An isoleucine set among glycines in a loop is the most distinctive residue of this site. It belongs to the target, a type 1 periplasmic binding fold superfamily protein from Saprospirales.

Target sequence: MQSLNVNLLRFFFLFLTAGALLWTGCEKDDDEGPDNEEELITTVRLTFTDGAGNSSVFNFSDTDGIGGNPPVAEDIILAPNTAYVLSMEFLDESNPNDVADITEEIKAEATEHLVCFDFAPPISAITRIDQDGDGKPLGLESDCTTGDAGSGALTVSLKHQPDKANANPCSTGETDVEATFEVIVQ

The starting design, a 68-residue minibinder: NNDEDEERYEALRKWLIRLLQWLRLLQIYLRKAIKRGDDPDHIQLIIERIAETIAQIIETIREMAALQ

Here is the predicted structure of the unmutated complex.
């Protein structure tokens, strides 16, 4: 009888001391402990939908990660002087038998994320049309317009923990993924 | 001929863009690996890939310069 109760108390005591050691270890790292909020993103998919409902899909993919192969970006090919809705998807395809849709995690934590765009002609404008739970922009859906025929680039990045009150939120936070596409308007 | 040099230059330009994109992603992967507290051997592998990618960029630029 006594031995069972003593052993149970010893397990509780060992469990409490182990928990205290883990707790103090985390505090010493100033919130630099393991960050399970850092998603692996291997694929950035852009869908451009025109006013007629026609969609064009372009992928940036680095499923090999630190393997021996650089990423592949499909050239974005769009019509001149056209309005599109640009929709974003972020995926982890590192295991092709178990594709993770990171876009759903971004939506669930929308206040912690911002999609950023760096563009030049022949893309004439990109304006985010979606919002997070605080009414701040998110960027999973944007209005996008093209100008006259030509060639340029589009860089898309996903920011984690941006300061959305900052005058330039895209200069804040950490970059989770960045994808650059060549753009051809023809 | 000039057409073959132009085609090779364009192929090298596209390859350079891919290498620059890879370098950027490797830097992101390195930051995430450090933040997660990954094994030092994994972090060292990412650093080695960065160095190899930089060497490929330099060689690609040198080849493009040779085509003028």
């Amino acid at each position: 009888m006594q031995s069972l109760n003593v052993n149970l108390l010893r397990f509780f005591f060992l469990f409490l001391t182990a928990g205290a050691l883990l707790w103090t270890g985390c505090e010493k790292d100033d919130d630099e402990g393991p960050d399970n909020e850092e998603e692996l993103i291997t694929t950035v998919r852009l869908t451009f939908t025109d006013g007629a409902g026609n969609s064009s899909v372009f992928n940036f993919s680095d499923t090999d990660g630190i393997g021996g192969n650089p990423p592949v970006a499909e050239d974005i090919i769009l019509a001149p002087n056209t309005a599109y809705v640009l929709s974003m998807e972020f995926l982890d395809e590192s295991n092709p038998n178990d594709v993770a849709d990171i876009t759903e995690e971004i939506k669930a934590e929308a206040t912690e994320h911002l999609v950023c765009f760096d563009f030049a002609p022949p893309i004439s404008a990109i304006t985010r049309i979606d919002q997070d739970g605080d009414g701040k922009p998110l960027g999973l859906e944007s209005d996008c317009t093209t100008g006259d025929a030509g060639s340029g680039a589009l860089t898309v990045s996903l920011k984690h923990q941006p300061d959305k009150a900052n005058a330039n939120p895209c200069s804040t936070g950490e970059t989770d993924v960045e994808a650059t596409f060549e753009v051809i308007v023809q | 001929n000039n057409d073959e040099d132009e085609e090779r230059y364009e192929a090298l330009r596209k390859w350079l863009i891919r290498l620059l994109q890879w370098l950027r992603l490797l830097q992101i992967y390195l930051r995430k690996a450090i933040k997660r507290g990954d094994d030092p051997d994994h972090i060292q592998l990412i650093i080695e890939r960065i160095a190899e990618t930089i060497a490929q960029i330099i060689e690609t630029i040198r080849e493009m310069a040779a085509l003028q």

All structures and binding outcomes here come from prediction, and none is measured.

Both binder helices touch that isoleucine, I66. Helix 1 also runs past the target's P70 and P71 and along an acidic strand, E174 to E182. Edits always name binder residues, and the baseline is the best design so far.

## Candidate 1: position 21

Q21→F, in helix 1, is much less likely to bind, by the model. The glutamine lies against target F60 and hydrogen-bonds to the T180 backbone. Phenylalanine's side chain cannot make that bond, and it meets target F11 and F15 in a shifted pose. These greasy contacts apparently do not repay the loss.

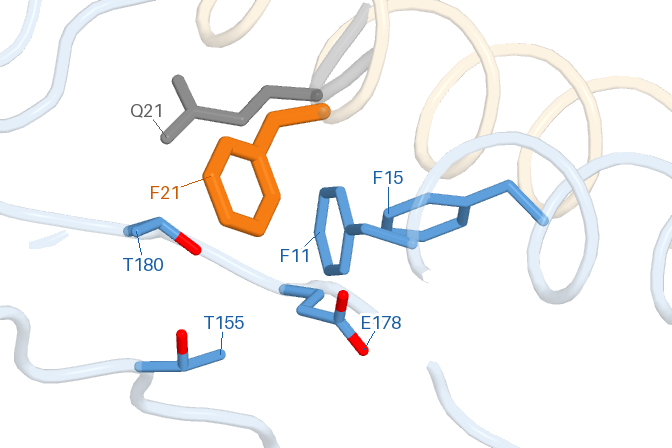
Q21→F near target F11, F15 and T180, with the old side chain gray, the new one orange and target residues blue. Only one of the repeated predictions is pictured each time, with dashes for its possible hydrogen bonds; some don't hold up in repeat predictions, and the text doesn't count them.

## Candidate 2: positions 22, 31, 45

W22→K, R31→E and L45→Y make predicted binding far less likely. In the baseline, W22 covers the target loop from G67 to P71, R31 bonds to the T175 backbone, and L45 touches I66. No reliable pose emerges, so contacts cannot assign blame, though glutamate may be repelled by the acidic strand.

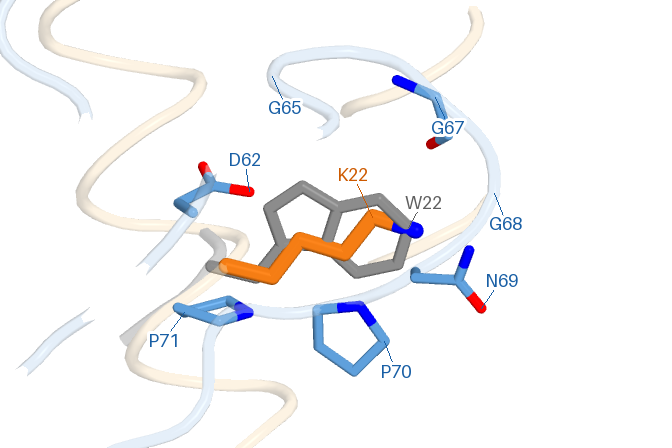
W22→K, overlaid on the earlier pose beside target D62, G67 and P70.

## Candidate 3: positions 18, 21, 31

With R18→H, Q21→I and R31→G, the model finds binding much less likely. Each original residue hydrogen-bonds to target backbone: R18 at P70 and P71, Q21 at T180, R31 at T175. Losing these anchors could explain why the candidate cannot be placed with confidence.

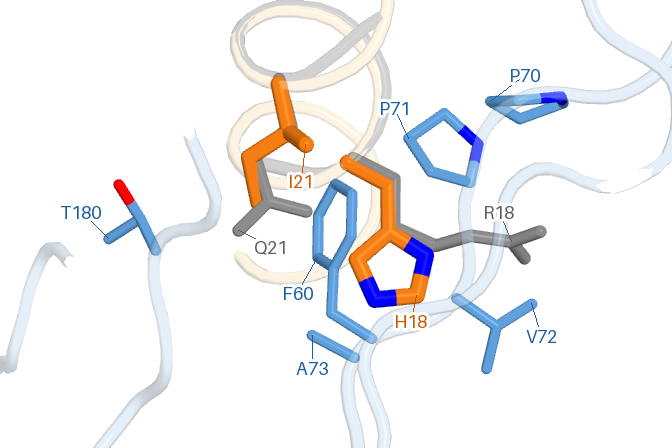
Q21→I and R18→H, overlaid on the earlier pose near target F60, P70 and T180.

## Candidate 4: positions 13, 36

R13→Y with R36→N lowers the modelled likelihood of binding. Position 13 trades a salt bridge with target E182 for contact with L8, while the new asparagine only grazes target E37 and E38. The pose also moves, blurring each edit's share.

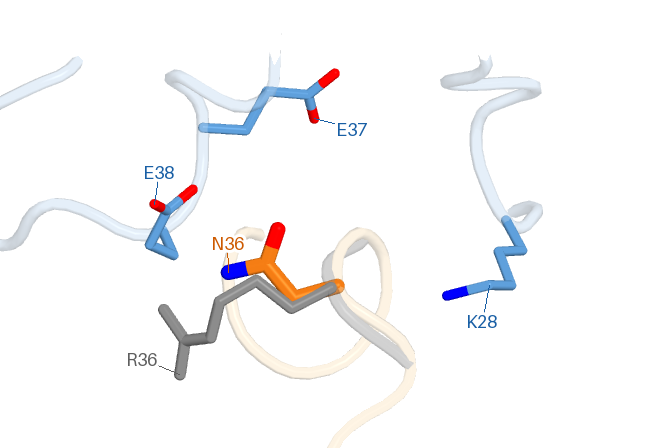
R36→N beside target K28, E37 and E38.

## Candidate 5: position 13

R13→L alone is less likely to bind, by the model. The bridge to target E182 disappears, and leucine finds no lasting partner. Both uncharged replacements fare worse, suggesting that the charge pair matters.

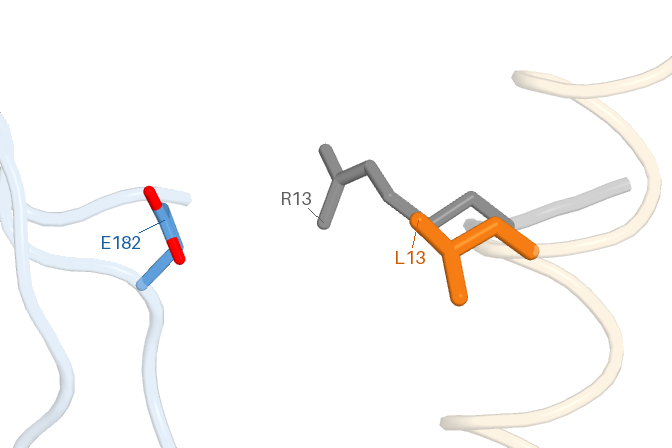
R13→L beside target E182.

## Candidate 6: positions 17, 22, 45

I17→F, W22→K and L45→Y give a design the model rates more likely to bind, and it becomes the baseline. Where I17 only brushes target E182, F17 lies across T180, F181 and E182. K22 forms salt bridges with target D62 and D64 and bonds to the G65 and G67 backbone, a natural fit for an amine at an acidic loop. Y45 keeps the contact with target I66. Candidate 2 shares the last two edits, so the difference lies in adding F17, keeping R31, or both.

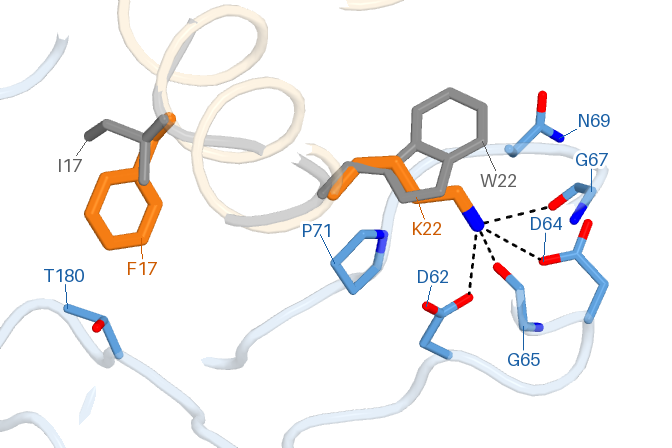
W22→K and I17→F with target D62, D64, G65, G67 and T180.

## Candidate 7: positions 21, 42, 47

Predicted binding becomes far less likely with Q21→N, H42→Y and I47→R. Beforehand, Q21 bonds to target T180, while in helix 2, H42 skims target I66 and I47 has no regular partner. Without a trustworthy pose, the contacts leave this result unexplained.

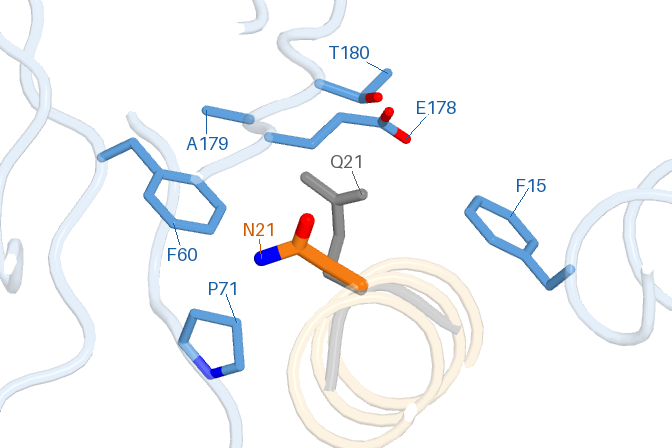
Q21→N, overlaid on the earlier pose near target F60, P71 and T180.

## Candidate 8: positions 17, 22, 38

F17→Y, K22→R and the loop edit D38→P leave the design less likely to bind, by the model. In a shifted pose, Y17 retains only target E182. R22 still bonds to the loop backbone but loses the bridges to target D62 and D64, and P38 makes no lasting contact. Charge alone may therefore not be enough at position 22.

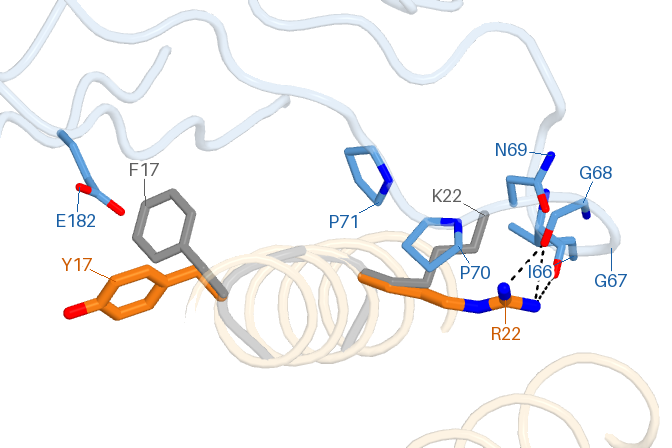
K22→R and F17→Y with target I66, G68, P70 and E182.

## Candidate 9: positions 18, 31, 68

The model rates R18→M, R31→Y and Q68→H together much less likely to bind. The edits replace residues that bond to target backbone at P70, P71 and Q2, and one that now bridges to E174. No dependable pose shows which change matters.

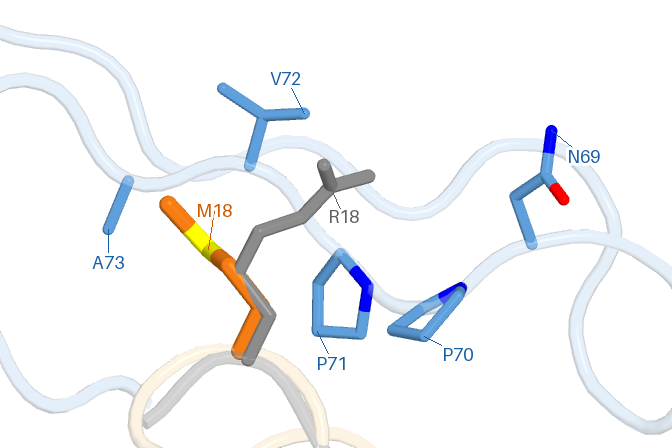
R18→M, overlaid on the earlier pose near target P70 and P71.

## Candidate 10: positions 6, 18

E6→A with R18→Q raises the predicted likelihood of binding, and both carry forward. Position 6 has no stable target contact either way. Q18 stays against target P70 but lacks arginine's backbone bonds, and binder Y29 gains target L40. These contacts do not clearly explain the gain.

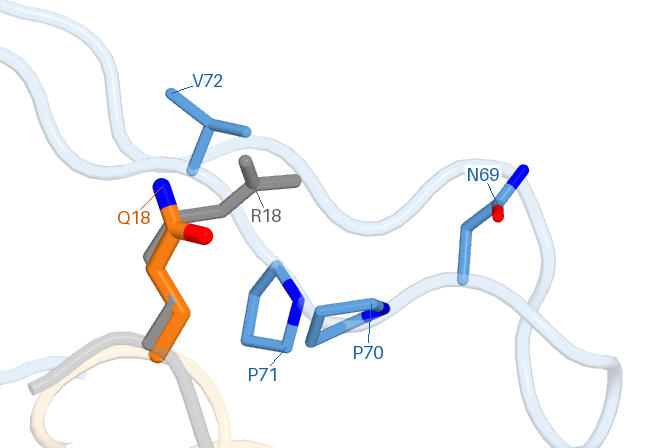
R18→Q beside target N69, P70, P71 and V72.

## Candidate 11: positions 14, 21, 35

After K14→H, Q21→I and K35→N, binding is far less likely in the model. H14 gives up salt bridges to target D75 and E182. I21 still rests on target F60 and T180 but loses the backbone bond, and N35 turns a bridge with target E174 into a hydrogen bond. The polar losses plausibly add up.

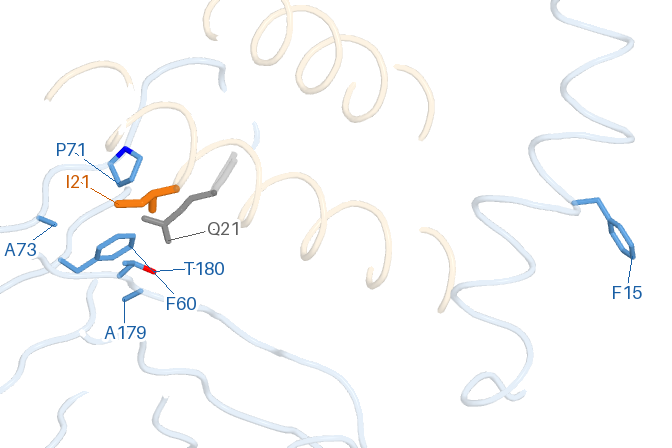
Q21→I among target F60, P71 and T180.

## Candidate 12: positions 14, 25, 31

K14→N, L25→N and R31→Y sharply reduce the modelled chance of binding. In the baseline, K14 pairs with target acids, L25 nestles against target F60, D62 and P71, and R31 touches target L22. The new pose is uncertain, but asparagine offers neither lysine's charge nor leucine's greasy surface.

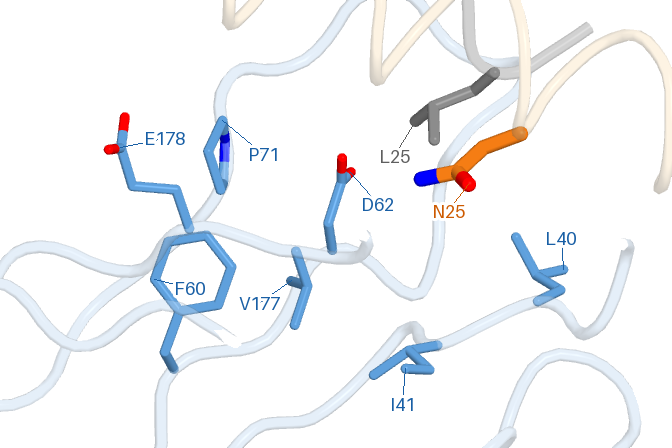
L25→N with target F60, D62 and P71.

## Candidate 13: position 21

Q21→N alone is more likely to bind, by the model, and joins the baseline. The shorter amide keeps target F60 and the T180 backbone bond and adds contact with P71, perhaps fitting more snugly. Candidate 7's decline thus seems to stem from its other edits or its older background.

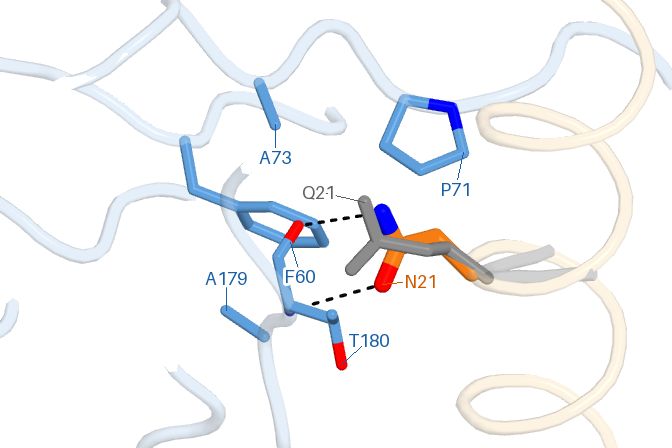
Q21→N among target F60, P71 and T180.

## Candidate 14: positions 19, 22, 32

Combining L19→F, K22→A and K32→D makes binding much less likely, as predicted. L19 hardly reaches target P70, but K22 and K32 bridge to target D62 and D176 respectively. Alanine removes one charge and aspartate reverses the other, a plausible cause, though no settled pose confirms it.

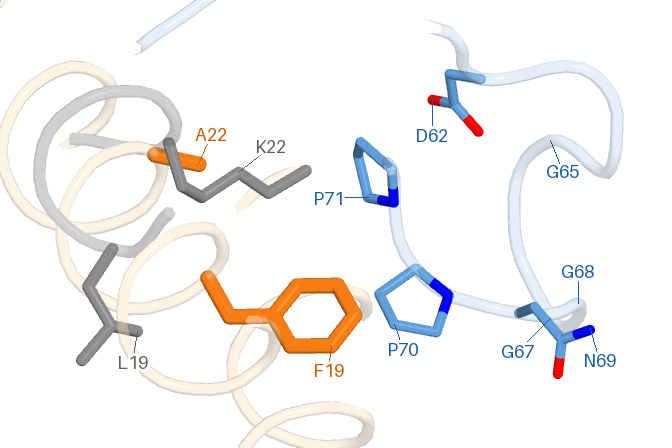
K22→A and L19→F with target D62, G67 and P70.

## Candidate 15: positions 21, 22, 35

By the model, a design with N21→L, K22→R and K35→A is far less likely to bind. The replaced residues make polar links to target T180, D62 and E174 respectively. All may suffer, but the placement is too uncertain to tell.

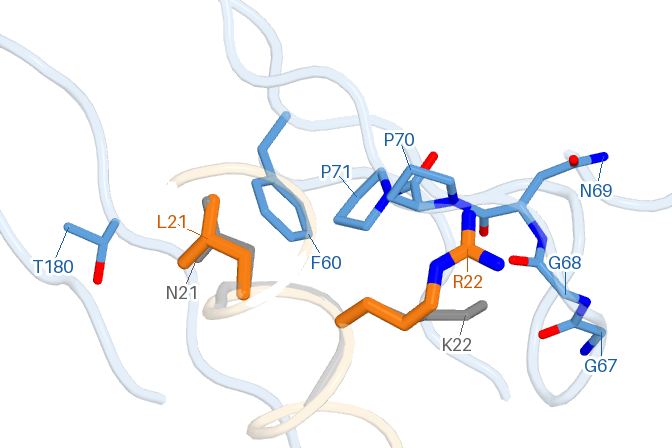
K22→R and N21→L, overlaid on the earlier pose near target F60, P70 and T180.

## Candidate 16: positions 27, 47, 49

Q27→E, I47→R and R49→E make modelled binding more likely, and all are kept. The pose shifts, and E49 settles against target I66 and G67, which arginine only skims. Previously unengaged, positions 27 and 47 now lightly touch the target helix around L22 and W23. Binder R36 gains a bridge to target E38, and Y29 a hydrogen bond to target D62, so the benefit may be partly indirect.

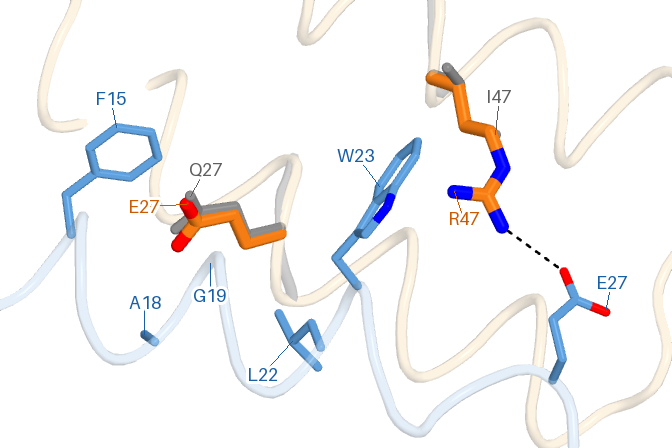
Q27→E and I47→R near target A18, G19, L22 and W23.

## What the target wants

Candidate 16 is the overall best, predicted far more likely to bind than the start. It carries E6→A, I17→F, R18→Q, Q21→N, W22→K, Q27→E, L45→Y, I47→R and R49→E.

Final sequence: NNDEDAERYEALRKWLFQLLNKLRLLEIYLRKAIKRGDDPDHIQYIREEIAETIAQIIETIREMAALQ

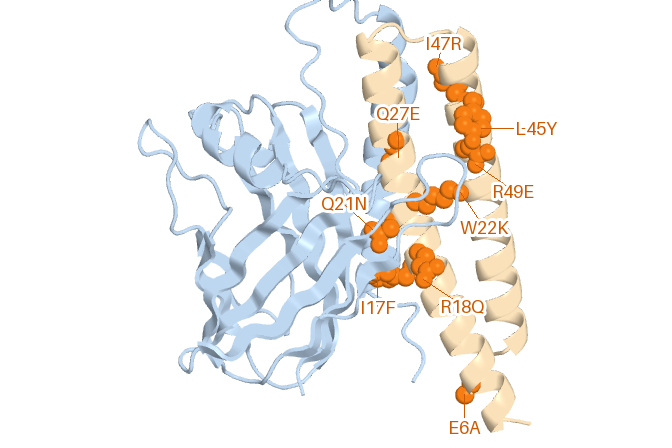
The final complex, with the target pale blue, the binder pale orange and changed side chains as orange spheres.

The predictions favor positive side chains along helix 1 facing the target's acids: R13 and K14 at E182, R24 at E178, K32 at D176, and R31 and K35 at E174. They also favor nonpolar packing, with binder F17 on target T180 to E182, binder L25 on target F60 and P71, and binder L26, Y29, Y45 and I46 around target I66.

Position 21 does best with a small amide bonding to the target's T180 backbone. Position 22 does best with lysine at the glycine-rich loop, although its salt bridges are absent from the final pose.

Single edits argue against a bulky aromatic at 21 and against removing the charge at 13. Combined edits warn, less surely, against aliphatic residues at 21, a polar residue at 25, and replacing K14, K22, R31, K32 or K35.